The target, ribosomal RNA large subunit methyltransferase E: MAKDTTGRLHVQVKTGGKRKLSSKLWLERQLNDPYVAKAKAAGYRSRAAFKLLEIDDKFRLLKHGMAVVDLGAAPGGWSQIAAKRVGSVDGKGKVVAIDLLEMPEIAGVEFAQLDFMDNDAPAKLTAMLGGGADVVMSDMAANTTGHRKTDQLRIVGLIETAAAFACDVLKPGGTFLAKTFQSGADADLLAQLKRDFATVRHVKPAASRQDSSERYVLATGFRGGAKA

The starting binder, a nanobody (VHH): QLQLQESGPGLVKPSETLSLTCTVSGGSISDIRYLWSWIRQPPGKGLEWIGHILSRGITSYNPSLENRVTISVDTSKNQFSLKLSSVTAADTAVYYCARRRRRFLMPSTYDYRGQGTLVTVSS

Predicted starting complex, target first:
Amino acid sequence: MAKDTTGRLHVQVKTGGKRKLSSKLWLERQLNDPYVAKAKAAGYRSRAAFKLLEIDDKFRLLKHGMAVVDLGAAPGGWSQIAAKRVGSVDGKGKVVAIDLLEMPEIAGVEFAQLDFMDNDAPAKLTAMLGGGADVVMSDMAANTTGHRKTDQLRIVGLIETAAAFACDVLKPGGTFLAKTFQSGADADLLAQLKRDFATVRHVKPAASRQDSSERYVLATGFRGGAKA
Amino acid sequence: QLQLQESGPGLVKPSETLSLTCTVSGGSISDIRYLWSWIRQPPGKGLEWIGHILSRGITSYNPSLENRVTISVDTSKNQFSLKLSSVTAADTAVYYCARRRRRFLMPSTYDYRGQGTLVTVSS
């Protein structure tokens, strides 16, 4: 904040203090987020990169030569990690990314600016991939600020659509990793994932902010979903 | 074995609302791999897709019908329903409920369909 020694109506702090509290709280969150600073220092496009790093360091999901789909990729933090760890810059694996938002190009990442919910988006994404995937990961988020009741239904549909996509394109043994709401995947979705994957768990990385409702579902060991 | 069964009135007066229910047995309507669809076949014409619904209530409708159609789901009863408002004689058809695998590669096909129910719109 600029200098407050002026006393200029800072004397109205009692009333202005209440108004400034939300702005002050927002600024304190920005200044006290060590992962924003770390991402900038490491050349990552967002602090989201550290969420994936932590998960992958623990569970070893991204290996040299793998084919990876990154849904909701922009600004590219997860794609940066995947490209490095699968070796796609060196032609050893593949990273295919999609988002509504533009993102600057990343070496080793094939990107398309698409709405994942459009009927055409999965076909284009699958064509870019050229085959089955080893990992499908999604850090997609819908608007959470209550624009419409249909937006809440769209958020739930987003993870279920990503899971259905994963079940369609994953190779046996493959992994699905996705952002969820505060309560995680609901019991019905979780039960369905447990039928199709050997292991399903919830993860909250340390890089997630403490006041965030953000959680992830991690499903590993895809069994293959040829029959209904 | 999965089965789909349409139910509802076979005769509807013009300007009223056509209402049908599809009961699913031998499988779960909440299965994320599938879309639950309504299709119809007017006399002497081809099949027309009306719309589909996911178990969470997300719908997609044929644009030619979207102003008059509502598809809903009741997961507790393992059912989904069709309402088509302001019907005319042009809405006379055999109505089917059907399941389609959510495919993200090439076009999917319906793997299960009900027997169909004739709905006649007549004074």

Residues are numbered sequentially along each chain, without an antibody numbering scheme. The site is largely helical, with the target's acidic Glu160 and Asp168 lying beside nonpolar residues such as Ala164, Phe165 and Leu189. At the start, the binder's CDR1 meets the region around target Gln192, CDR2 lies by Glu160, and CDR3 covers the stretch from Thr161 to Asp168. Every verdict on binding comes from a predicted interface, so structures and outcomes alike are computed, not measured.

## Step 1: Asp31 and Arg103

With p.Asp31Thr and p.Arg103Thr, predicted affinity decreases sharply. In the parent sequence, Asp31 of CDR1 grazes target Gln192, and Arg103 of CDR3 forms a salt bridge with target Asp168. The variant cannot be placed reliably. Threonine cannot supply that charge pair, but either mutation could be responsible, and neither is kept.

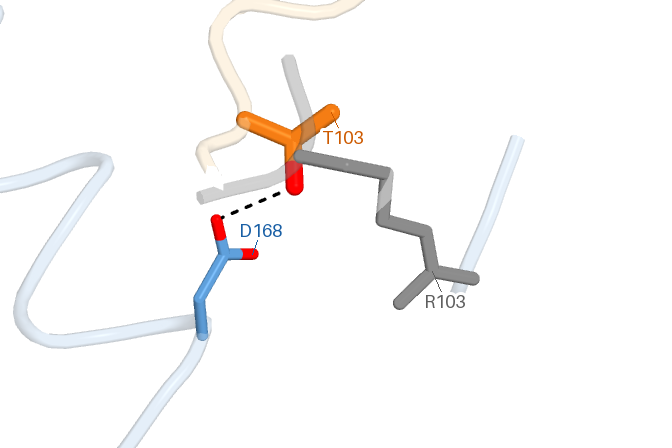
The p.Arg103Thr mutation beside target Asp168, with the old side chain in gray, the new one in orange and the target in blue. Dashes in these pictures mark polar contacts in a single prediction; some don't hold up in repeat predictions, and the text doesn't count them.

## Step 2: Arg56 and Ile58

The CDR2 pair p.Arg56Lys and p.Ile58Thr is predicted to be very harmful. Binder Arg56 bridges to target Glu160 and Asp186, while binder Ile58 rests against target Leu153 and Gly157. Lysine keeps the charge in a different shape, and threonine offers less nonpolar surface. No dependable binding mode emerges to separate these effects.

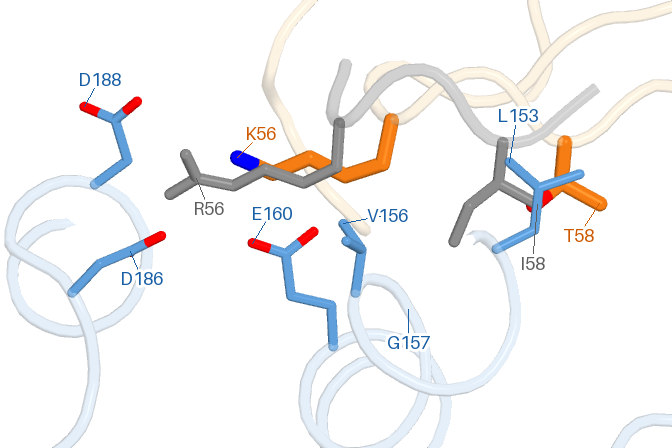
Mutations p.Arg56Lys and p.Ile58Thr near target Leu153, Gly157, Glu160 and Asp186.

## Step 3: Ser55 and Arg102

With p.Ser55His and p.Arg102Met, predicted affinity increases sharply. In CDR2, Ser55 only brushes target Glu160, whereas the longer histidine hydrogen-bonds to it. In CDR3, Arg102 gives up a hydrogen bond to target Thr161 and packing against Thr161 and Ala164, leaving methionine in light contact with target Met117, Ala164 and Asp168. The histidine bond is a plausible contributor, though neither mutation is tested alone. Both enter the parent sequence.

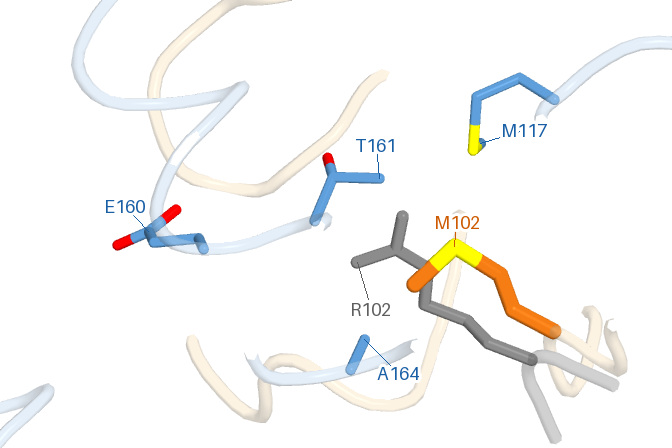
The p.Arg102Met mutation among target Met117, Glu160, Thr161 and Ala164.

## Step 4: Arg103

The mutation p.Arg103Lys is predicted to be strongly harmful. Both side chains form a salt bridge with target Asp168, so the contacts do not explain the loss. Arginine's flat guanidinium group may offer a hydrogen-bond geometry that lysine's amine cannot match.

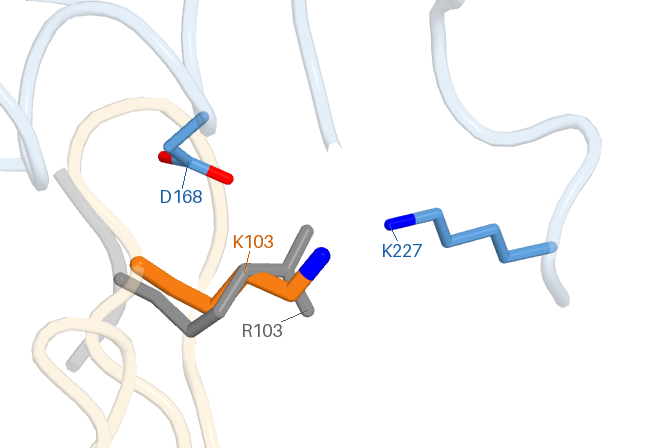
The p.Arg103Lys mutation with target Asp168 and Lys227.

## Step 5: Arg101

Predicted affinity falls steeply with p.Arg101Gly. This CDR3 arginine only skims target Asp168, Lys227 and Ala228, yet the variant's placement is uncertain. Such light contacts explain little, and glycine may instead loosen the loop that presents the neighboring side chains.

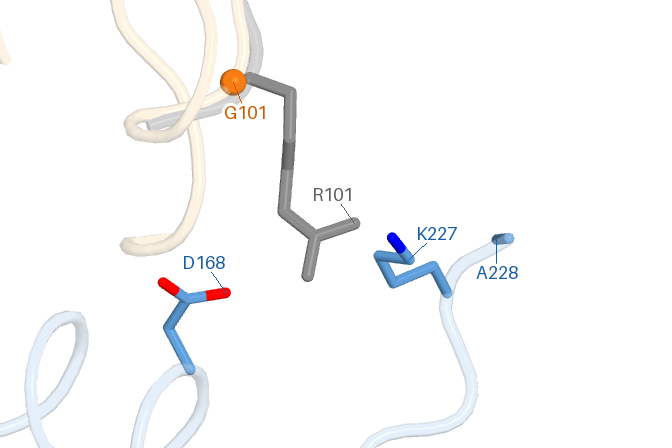
The p.Arg101Gly variant laid onto the parent's pose, near target Asp168, Lys227 and Ala228.

## Step 6: Arg103

Introducing p.Arg103Asn greatly decreases predicted affinity. Asparagine is short and neutral, unable to replace the salt bridge to target Asp168, and no convincing complex results. Taken with the lysine variant, this suggests a need for both arginine's charge and its shape.

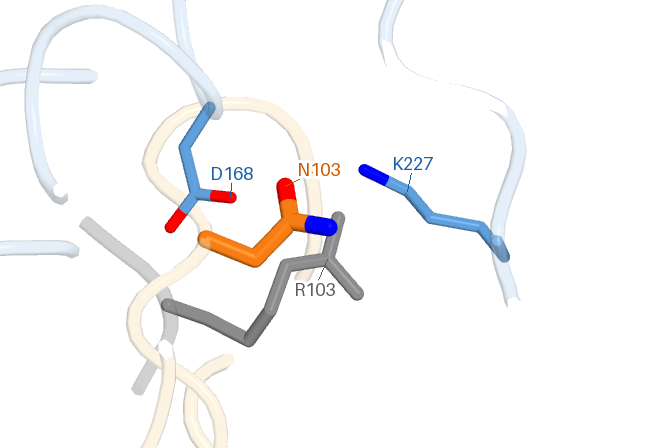
The p.Arg103Asn mutation beside target Asp168 and Lys227.

## Step 7: Asp31 and Arg101

Together, p.Asp31Asn and p.Arg101Gly are predicted to be very harmful. Both original residues touch the target only lightly, and the variant has no trustworthy pose. Since the glycine causes a large loss by itself, this step says little about neutralizing binder Asp31.

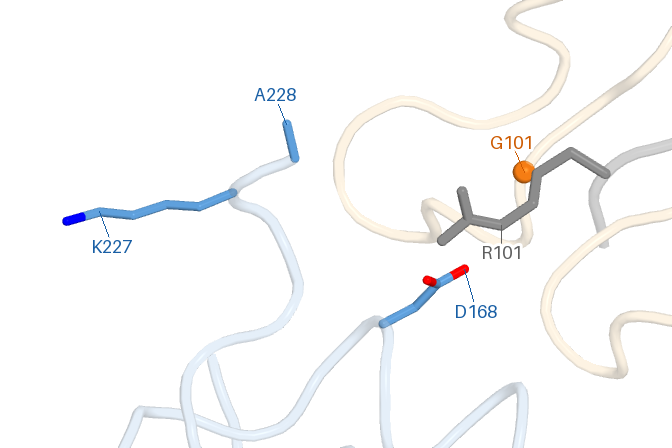
The p.Arg101Gly mutation with target Asp168, Lys227 and Ala228.

## Step 8: Ser30 and Asp31

Combining p.Ser30Arg and p.Asp31His in CDR1 lowers predicted affinity by a wide margin. Arg30 keeps the backbone hydrogen bond to target Gln192 and adds a salt bridge to target Asp188, while His31 turns a faint contact with Gln192 into a hydrogen bond. Binder Arg33 also gains a salt bridge to target Asp196, and binder Arg101 a hydrogen bond to the backbone of target Ala228. These gains leave the loss unexplained, showing that extra polar contacts need not improve a design.

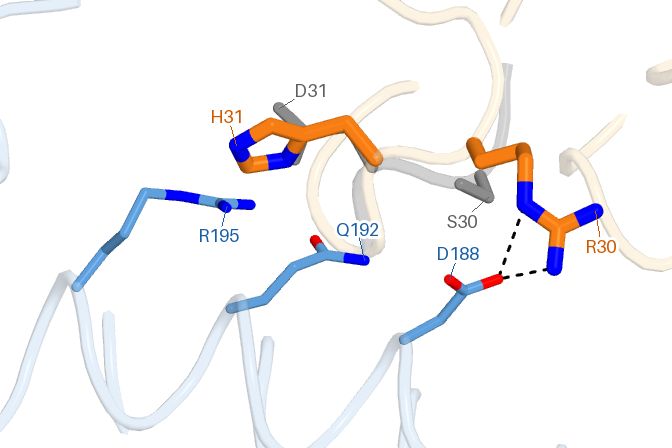
Mutations p.Ser30Arg and p.Asp31His near target Asp188, Gln192 and Arg195.

## Step 9: Asp31

On its own, p.Asp31Gln is predicted to be highly harmful. Glutamine is longer and uncharged, and the nanobody no longer takes a clear position on the target. Aspartate's marginal contact with target Gln192 hardly accounts for this, so its role may lie in charge balance or the shape of CDR1.

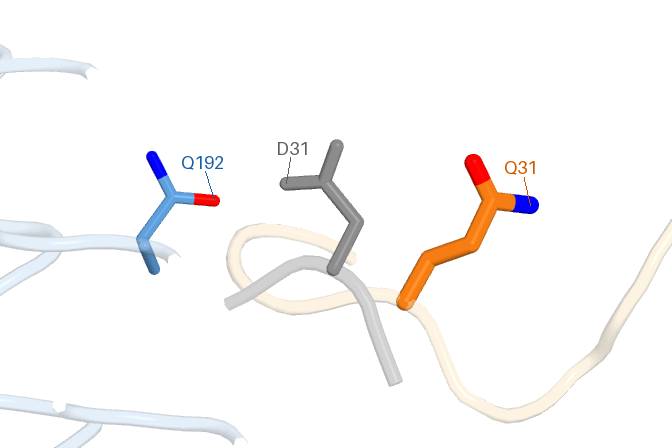
The p.Asp31Gln mutation beside target Gln192.

## Step 10: Asp31

Predicted affinity decreases with p.Asp31Tyr, though less than with glutamine. Tyrosine grazes target Gln192, as aspartate does, and also Arg195. Elsewhere, binder Arg33 gains packing against target Cys167, but binder His55 loses its hydrogen bond to target Glu160, and binder Arg56 its packing against target Val156. The cost may therefore come from a shift that reaches CDR2.

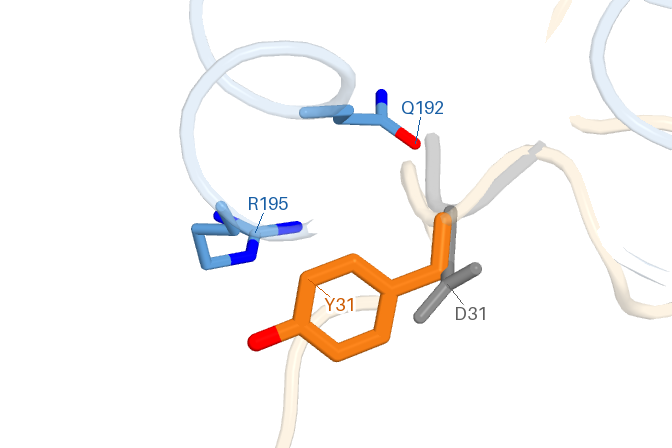
The p.Asp31Tyr mutation with target Gln192 and Arg195.

## Step 11: Arg100

The CDR3 mutation p.Arg100Ser brings a large drop in predicted affinity. Arginine makes only a glancing contact with Asn119 in a target loop, and the serine variant cannot be positioned with confidence. The long side chain may support CDR3 in ways this contact does not reveal.

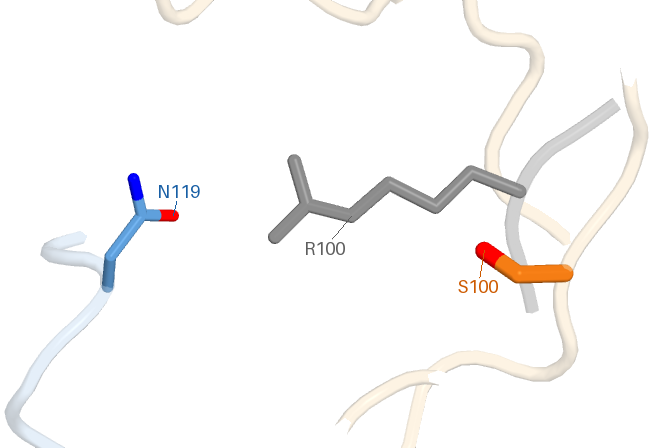
The p.Arg100Ser mutation beside target Asn119.

## Step 12: Arg56 and Phe104

Pairing p.Arg56His with p.Phe104Tyr is predicted to be severely harmful. Binder Arg56 pairs with target Glu160 and Asp186, while Phe104 of CDR3 nestles among target Phe116, Met117, Ala164, Phe165 and Asp168. A tyrosine hydroxyl may fit poorly in this mostly nonpolar pocket, but with two mutations and no reliable structure, the cause stays open.

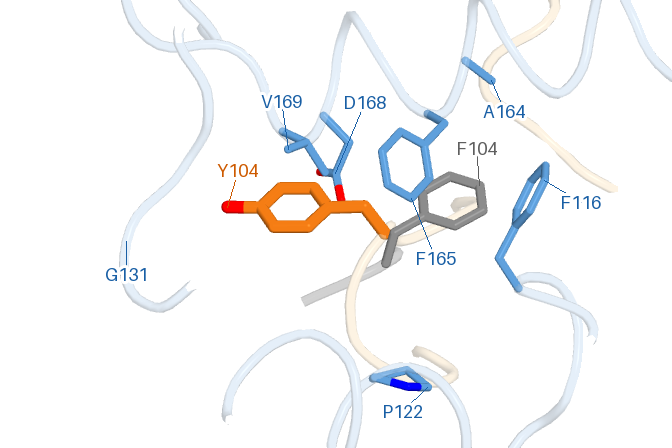
The p.Phe104Tyr mutation laid onto the parent's pose, among target Phe116, Ala164, Phe165 and Asp168.

## Step 13: Arg56

The mutation p.Arg56Gly is predicted to be helpful. Arginine's salt bridges to target Glu160 and Asp186 disappear, along with its packing against Val156, and glycine makes no persistent contact. The lost contacts do not explain a gain, but a smaller, more flexible residue may let CDR2 settle better against the target. Gly56 joins His55 and Met102 in the parent sequence.

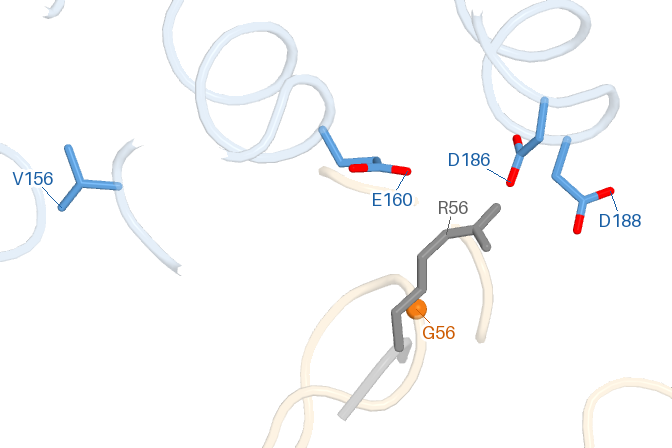
The p.Arg56Gly mutation near target Val156, Glu160 and Asp186.

## Step 14: Phe104

Predicted affinity decreases greatly with p.Phe104Arg. The phenyl ring fills the pocket lined by target Phe116, Met117, Ala164 and Phe165, and the residue's backbone hydrogen-bonds to target Asp168. Despite that nearby acid, arginine yields no credible pose, probably because burying a charge among nonpolar groups is costly.

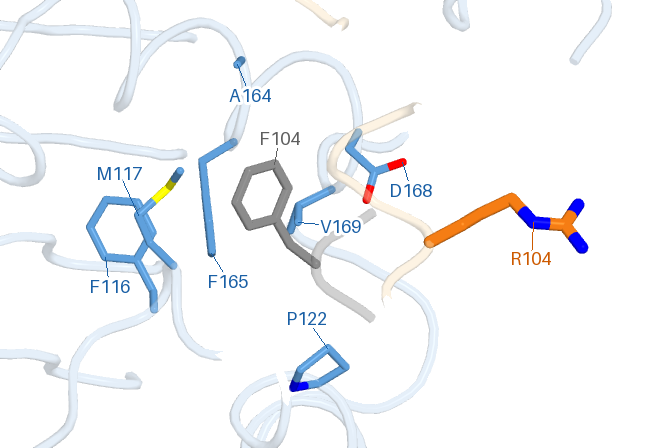
The p.Phe104Arg variant laid onto the parent's pose, among target Phe116, Met117, Phe165 and Asp168.

## Step 15: Ile32 and Leu105

A steep loss of predicted affinity follows p.Ile32Tyr with p.Leu105Ile. Ile32 of CDR1 sits against target Glu160, Ala163, Ala164, Leu189 and Gln192, and Leu105 of CDR3 against target Leu125, Leu129 and Val169. Tyrosine may be too bulky for the first patch, or isoleucine's branching awkward for the second. The variant's binding mode is unresolved, and neither mutation can be singled out.

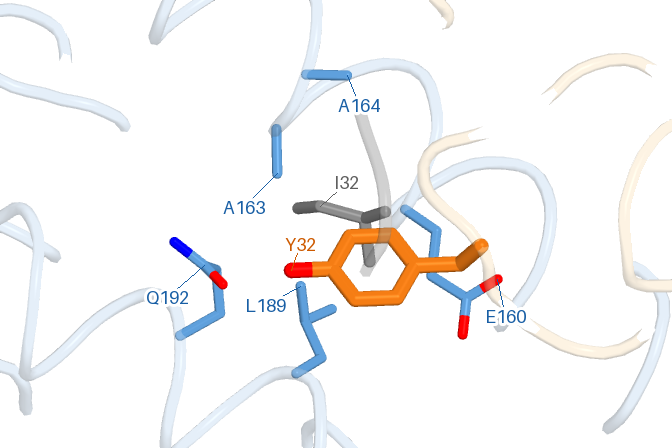
The p.Ile32Tyr mutation among target Glu160, Ala163, Ala164, Leu189 and Gln192.

## Step 16: Arg100

The mutation p.Arg100Thr is predicted to do substantial harm. In the current parent sequence, Arg100 hydrogen-bonds to target Asn119, while the variant lacks a well-defined placement. As with serine, a short hydroxyl side chain seems unable to replace arginine's reach or charge.

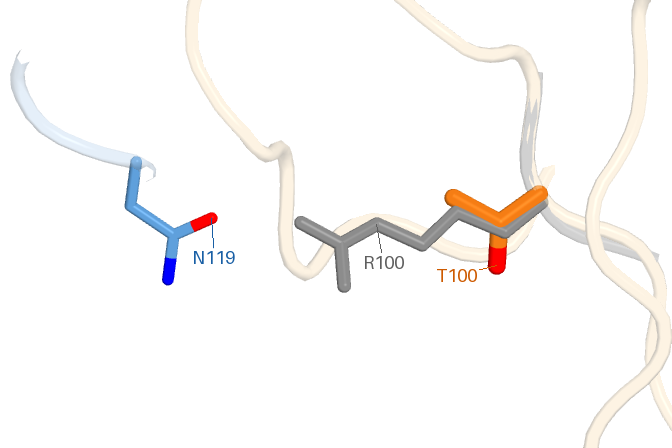
The p.Arg100Thr variant laid onto the parent's pose, beside target Asn119.

## Step 17: Asp31 and Ile32

With p.Asp31Tyr and p.Ile32Thr, predicted affinity drops heavily. The modelled complex is too uncertain to assign new contacts. Tyrosine alone carries a smaller penalty in an earlier parent sequence, suggesting that threonine adds to it, perhaps by putting a hydroxyl where isoleucine meets target Ala163, Ala164 and Leu189.

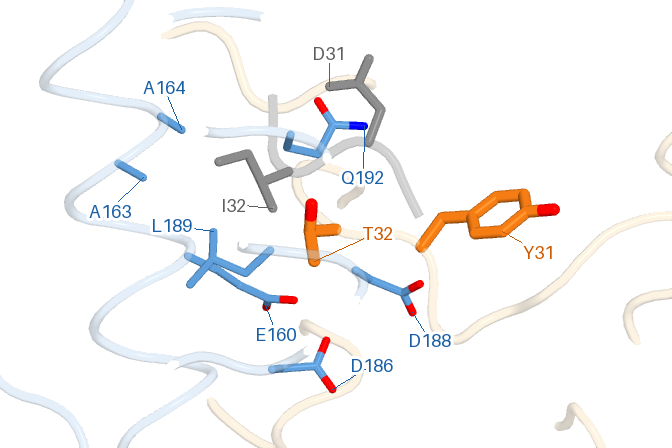
Mutations p.Ile32Thr and p.Asp31Tyr near target Ala163, Ala164, Leu189 and Gln192.

## The resulting design

The best design comes from step 13 and carries p.Ser55His, p.Arg56Gly and p.Arg102Met. Its predicted affinity is far above that of the start, and its interface is modelled with moderate confidence.

Its sequence: QLQLQESGPGLVKPSETLSLTCTVSGGSISDIRYLWSWIRQPPGKGLEWIGHILHGGITSYNPSLENRVTISVDTSKNQFSLKLSSVTAADTAVYYCARRRMRFLMPSTYDYRGQGTLVTVSS

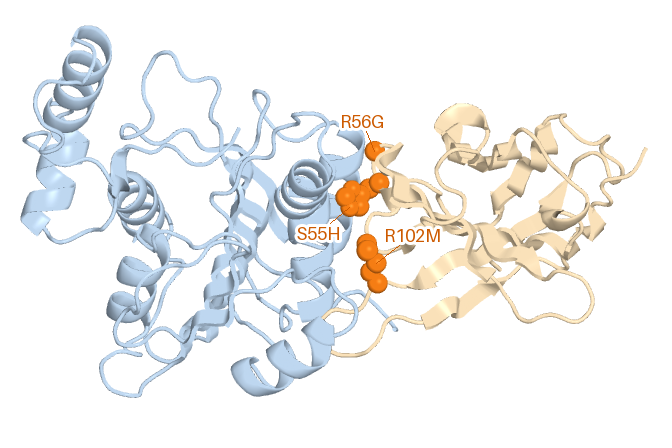
The whole final complex, with the target in pale blue, the binder in pale orange and the side chains that differ from the start as orange spheres.

The predictions favor a binder with nonpolar anchors: Ile32 against target Ala163 and Leu189, Phe104 in the pocket by target Phe116 and Phe165, Leu105 against target Leu125 and Leu129, and Ile58 now against target Ile155 and Leu158. Of these, only Phe104 is tested alone. Backbone hydrogen bonds tie binder Ser30 and Ile32 to target Gln192, Phe104 to target Asp168, and Leu105 to target Thr126.

Around these anchors, the favored binder has arginine at 103 for target Asp168, arginine at 100 for target Asn119, and glycine at 56. Histidine at 55, which ends up resting against target Glu160 and Thr161, is favored jointly with methionine at 102. The predictions argue against a positive charge at binder position 104, shorter side chains at 100, 101 or 103, and replacing Asp31, however slight its contact appears.